# Nanobody edits against a putative ComF operon protein

Target, a putative ComF operon protein from Carboxydothermus (possibly one domain of it): MPVLRNYTEEVVDEILQEILPTQDVCKCERCLLDIKAIALNQLPPKYVVTDKGEVITRLNFTKIADRTEVLTAVLRAIDKVKKNPSH

Starting nanobody, numbered sequentially like the target: QVQLVESGGGLAKPGGSLRLSCVATGTIDNVLVRGWYRQAPGKDRELVAEIWRRGSIYYADSVKGRFTISRDDAKNAVYLQMSDLKSEDTAVYYCNIIILVYTADGTDFTQYWGQGTRVTVSS

Backbone model:
């Protein structure tokens, strides 16, 4: 069964999992979604179609600039929510 | 202050193996990710493999199943075991790390690059 996926969103989720445990920011559901939304709105989407459950390789994020761009957006989003929590 | 020193490059025949090493000098804290990149003549530098602080590993499709990344945190080292080498693997291989930098104003990052080690695969 084919599904549409946004690879940028999956990369943001992975980077958040690496970073959030060391960050002093509210981690309630609304704040986490707000962080994710702020970060995603600063990044280009990378839509792909796969079969359900298929493992995506990170094909479009092999360049240095792509990874640091996502990291920058995530760190900025965390700082914004630190200043103005969504809850 | 931090320098990355790559080693283990050289000449290999198709189907052969090489093991690259990258050792950091100085004290390194807050390493987020360690990686290997390569640049063939006339091409852009591309990611080969990376290993994240929490253990997630990613490979470029062109090397998946042939190359293995590993690390030794006690030695501040990252390795790339290359097997089943092909002519398209010919490139200069670079070590990269990204570290988190905690400041009074928030969290930032910086990265370090090695000088590169040459790998040539030819019959």

All structures and effects were worked out by computation, not by experiment.

1. After L32P and S56D, predicted affinity fell far below that of the starting reference. L32 in CDR1 had packed against target L71, and S56 in CDR2 had grazed target E18. The variant could not be placed reliably on the target. Proline may have distorted its loop, or aspartate may have repelled the glutamate; the trial did not separate them.

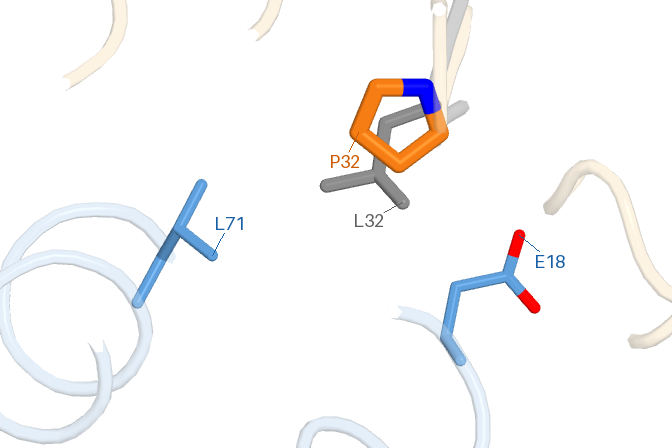
L32P near target E18 and L71, with the old side chain gray, the new one orange and target residues blue. Dashes in these pictures mark polar contacts in a single prediction; some don't hold up in repeat predictions, and the text doesn't count them.

2. Swapping in D108T in CDR3 gave a stronger predicted binder, which became the reference. The aspartate had brushed target L75, while threonine made no lasting contact, so the site itself explained little. The binder shifted: E50 gained a hydrogen bond to target Y7 and W52 reached target V11 and E14, while R53 and R54 lost backbone-mediated bonds to target E18.

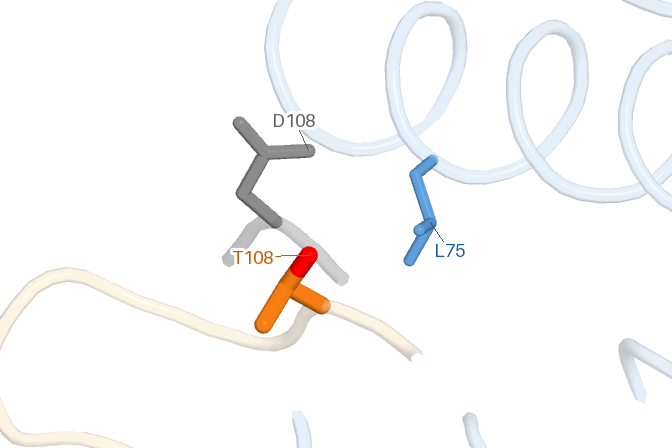
D108T with target L75.

3. I99L with T108D seemed to hurt predicted binding. Neither side chain at CDR3 position 99 held a contact, and the restored aspartate again grazed target L75. Framework contacts with target L59 and F61 were lost. Undoing the previous edit may have been enough to cause the decline.

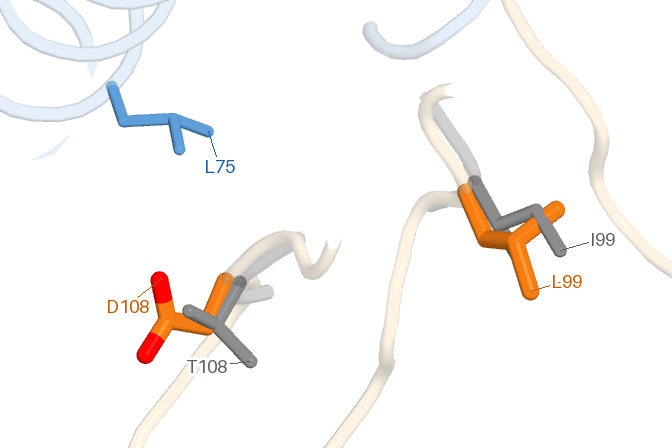
T108D and I99L with target L75.

4. Y58V in CDR2 produced a far looser binder than the reference in the model. The tyrosine had lain against target Y7, E10, I56 and L59 and hydrogen-bonded to E10. Valine only brushed target R67, and the binder moved. The large ring and its hydroxyl probably anchored the reference pose.

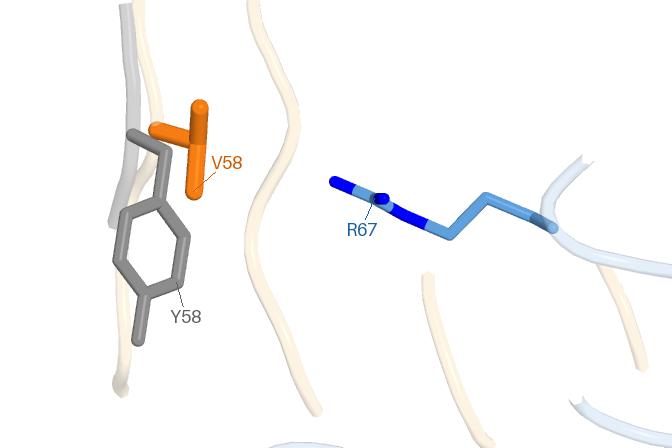
Y58V with target R67, the old binder overlaid on the new pose.

5. After S56L, computed affinity was lower. The serine had hydrogen-bonded to target E14. Leucine touched target Y7, E10, V11 and E14 but could not make that bond. Beside these carboxylates, a hydroxyl was apparently worth more than extra nonpolar surface.

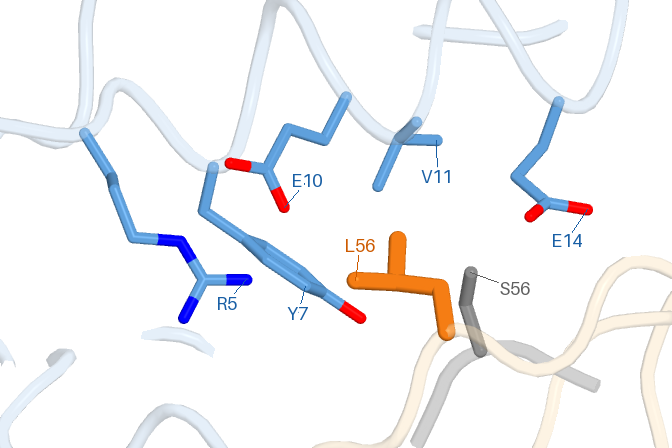
S56L with target R5, Y7, E10, V11 and E14.

6. Swapping in V33Y in CDR1 left predicted binding about as strong as before, and the reference stood. Both side chains packed against target R67, but the binder's Y37 and N96 lost their hydrogen bonds to it. Any benefit from the larger ring may have been offset by those losses.

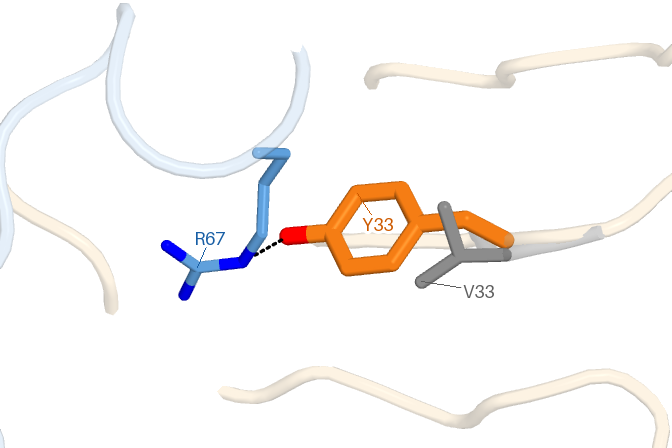
V33Y with target R67.

7. S56T with Q111L seemed to matter little for predicted binding and was not kept. Threonine preserved the hydrogen bond to target E14. In CDR3, leucine packed against target I64 and T68, where glutamine had only skimmed T68. Framework D44 gained a salt bridge to target K63, but V33 and Y37 lost hold of target R67, suggesting an even trade.

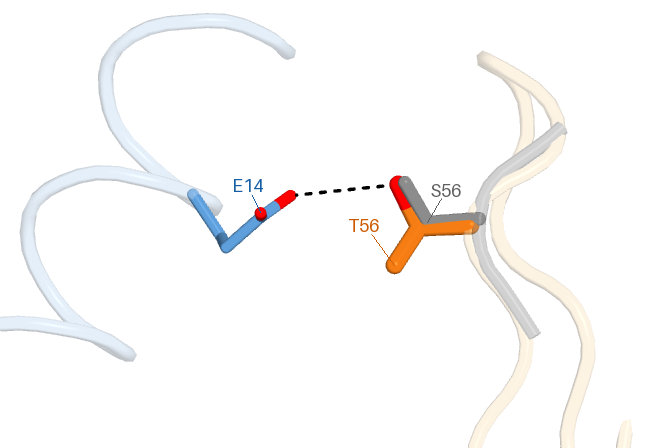
S56T with target E14, the old binder overlaid on the new pose.

8. Y58T with F109Y yielded a looser modelled binder than the reference. Like valine, threonine gave up the contacts of Y58 and merely grazed target R67 as the binder shifted. In CDR3, Y109 kept the phenylalanine's packing on target T68 and L71 and added a hydrogen bond to T72. Given trial 4, losing Y58 was the likelier cause.

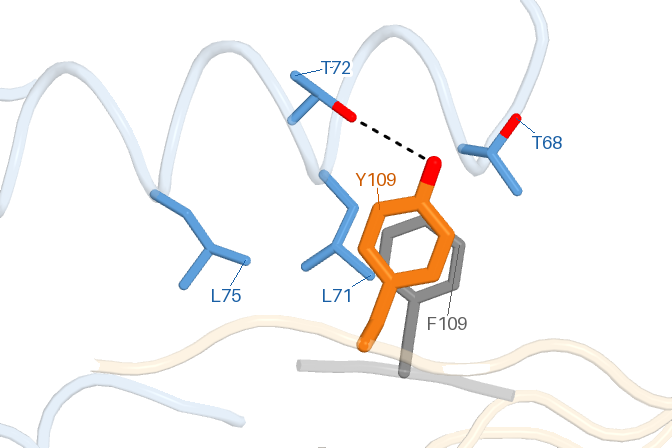
F109Y with target T68, L71, T72 and L75.

9. After W52K in CDR2, predicted affinity was much lower. The tryptophan had covered target V11, E14, I15 and R67. In a shifted pose, lysine formed a salt bridge with target E14 but brought its positive charge close to target R67. That repulsion and the loss of a broad ring probably outweighed the new ion pair.

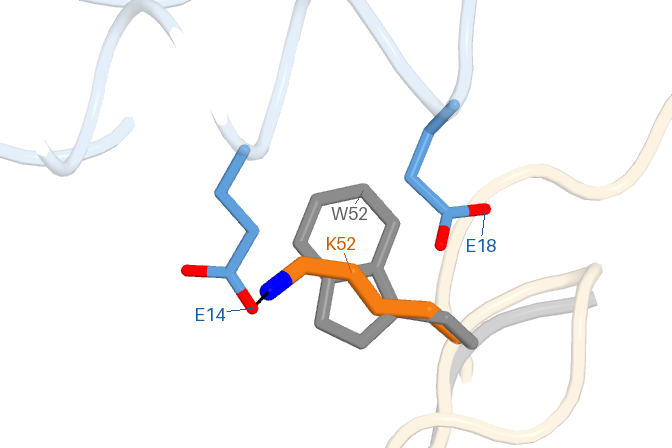
W52K with target E14 and E18, the old binder overlaid on the new pose.

10. Swapping in V33Y and R53L together gave a stronger predicted binder and a new reference. Position 33 still packed against target R67. In CDR2, position 53 exchanged a salt bridge with target E18 for a backbone hydrogen bond to it. The binder resettled, with W52 and R54 also engaging that glutamate and E50 leaving target Y7. Since V33Y alone had been neutral, the gain probably came from R53L or from the pairing.

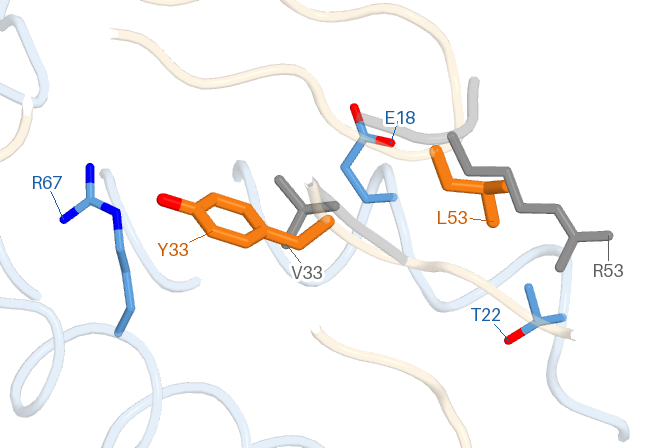
R53L and V33Y with target E18, T22 and R67, the old binder overlaid on the new pose.

11. F109Y, now on its own, seemed to help predicted binding and joined the reference. The ring stayed against target T68 and L71, and the added hydroxyl hydrogen-bonded to target T72. Meanwhile L32 gained target I19, and L100 switched from I19 to target L75. Tyrosine apparently suited this mix of nonpolar and hydroxyl-bearing helix residues.

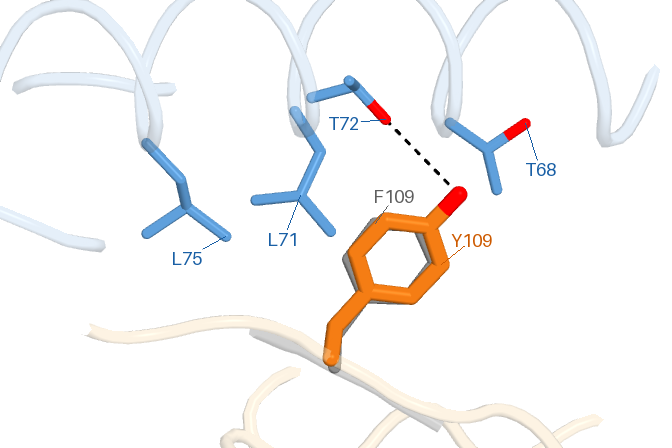
F109Y with target T68, L71, T72 and L75.

12. Y58V, tried again, gave a binder modelled as about as tight as the reference, and was not adopted. The tyrosine now packed only against target R58. Valine made no lasting contact, and S56 lost a hydrogen bond to target E18. The contrast with trial 4 suggested that the ring mattered only in a pose that used it extensively.

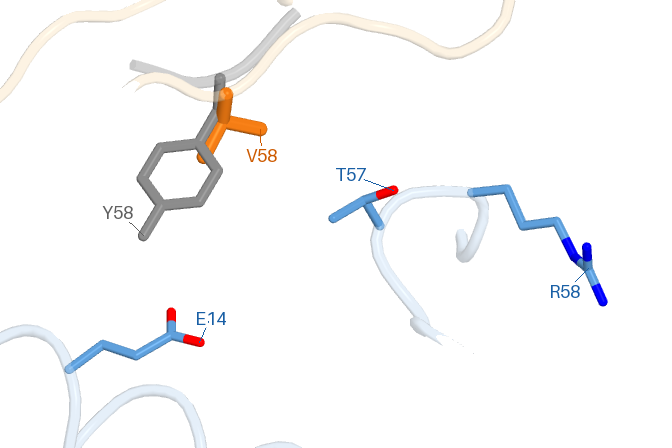
Y58V with target E14, T57 and R58.

13. After N96D and T107S, both in CDR3, computed affinity dropped sharply. Serine kept the hydrogen bond to target Q23 but lost the threonine's packing against Q23 and target L75. Position 96 lost a faint contact with target I64, and framework L47 lost its backbone bond to target T62. The missing methyl group, the new charge or both could have been responsible.

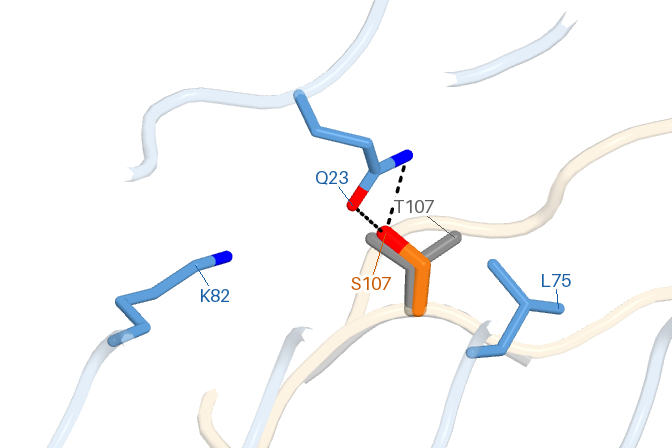
T107S with target Q23, L75 and K82.

14. Swapping in Y102F and Y109F in CDR3 left a weaker predicted binder. F102 packed against target T22, which the tyrosine had only grazed. F109 kept its packing but could not hydrogen-bond to target T72, and L47 came away from target T62. Trial 11 pointed to the lost hydroxyl at 109 as a likely cause.

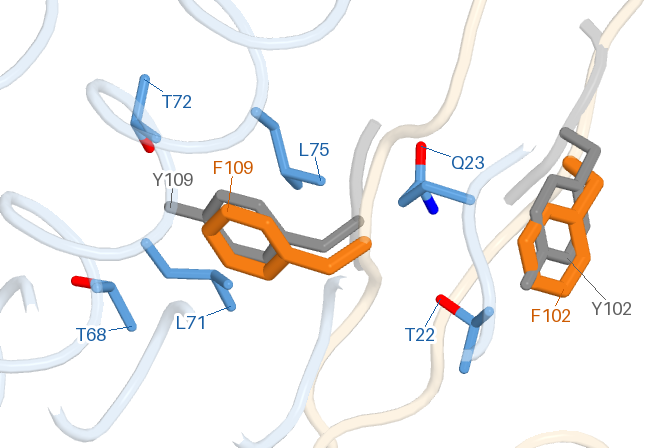
Y109F and Y102F with target T22, Q23, T68, L71, T72 and L75.

15. Y33T seemed to hurt predicted binding badly. In the reference, the tyrosine both packed against target R67 and hydrogen-bonded to it, whereas threonine held no contact. Although valine had served in an earlier pose, this one appeared to need a longer side chain to reach the arginine.

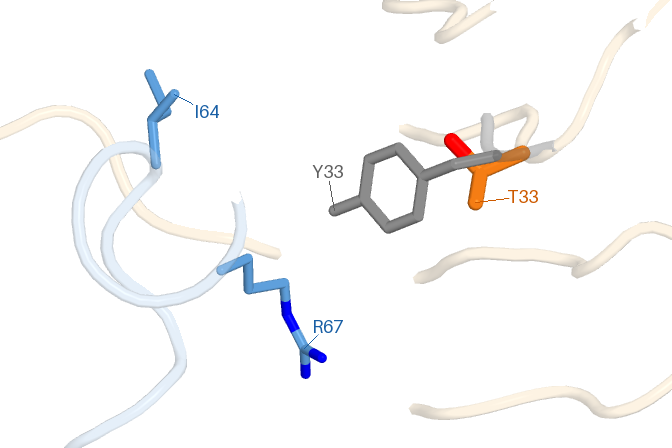
Y33T with target I64 and R67.

16. L53G with D105K produced a looser binder than the reference in the model. Glycine kept the backbone bond to target E18, but R54 lost target P21 and S56 switched its bond from target E18 to E14. In CDR3, lysine gave up the aspartate's faint contacts with target D79 and K83. A floppier CDR2 was one possible cause, though neither edit was tested alone.

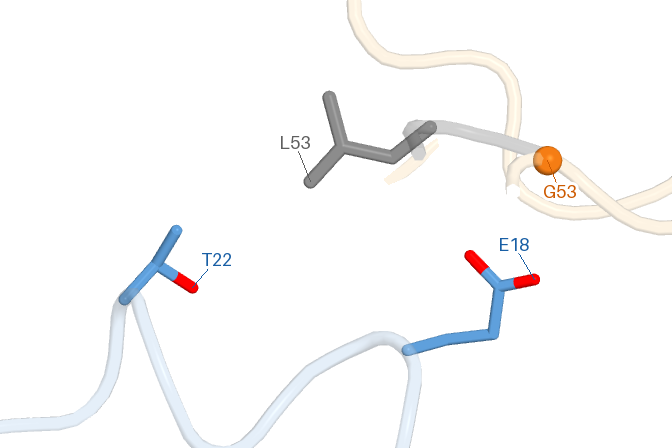
L53G with target E18 and T22.

17. After E50D in CDR2, predicted affinity was lower. The glutamate had formed salt bridges with target R58 and R67, while aspartate made no lasting contact. It carried the same charge but, one carbon shorter, probably could not reach either arginine.

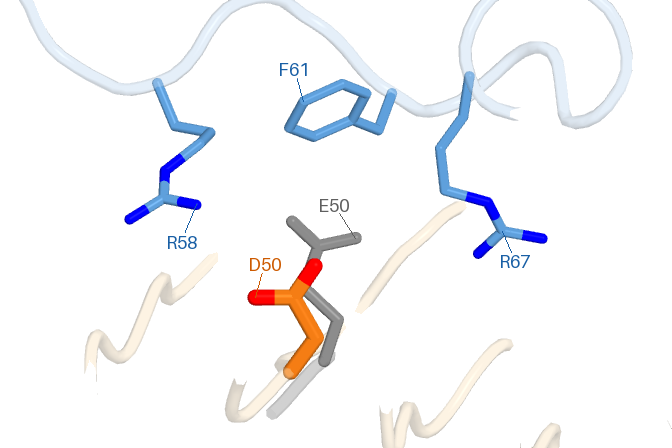
E50D with target R58, F61 and R67.

The best design was the reference from trial 11, carrying V33Y, R53L, D108T and F109Y. It had a confidently modelled interface and was predicted to bind far better than the start.

Final sequence: QVQLVESGGGLAKPGGSLRLSCVATGTIDNVLYRGWYRQAPGKDRELVAEIWLRGSIYYADSVKGRFTISRDDAKNAVYLQMSDLKSEDTAVYYCNIIILVYTADGTTYTQYWGQGTRVTVSS

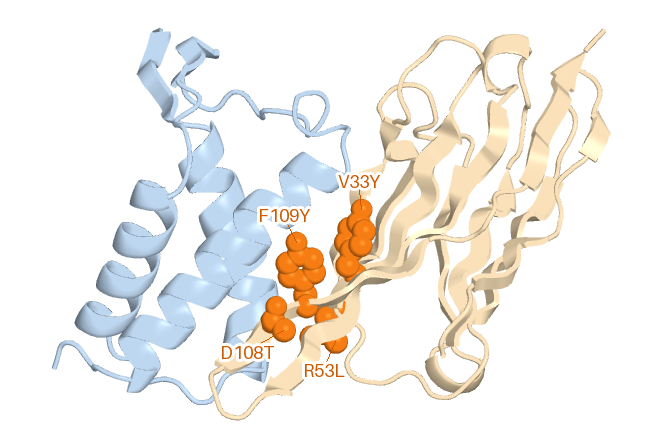
The final complex, with the target pale blue, the binder pale orange and side chains that differ from the start as orange spheres.

The predictions favored a binder that held target R67 with a tyrosine at 33 and a glutamate at 50, the latter also reaching target R58. Along the target helix bearing I15 and E18, they favored tryptophan at binder position 52 and a small hydroxyl side chain at 56, with the backbone of L53 and R54 bonding to target E18. On the helix running from target T68 to L75, they favored tyrosine at 109, bonded to target T72. The best design also kept L32, L100 and T107 against target L71 and L75, framework Y37 and W113 against target I64, and the L47 backbone bond to target T62.

The models argued against shortening binder side chains 33 or 50, placing lysine at 52 near target R67, removing the hydroxyl at 56 or 109, and having aspartate at 108. The pairs L32P with S56D and N96D with T107S were also strongly disfavored, while the value of binder Y58 depended on the pose.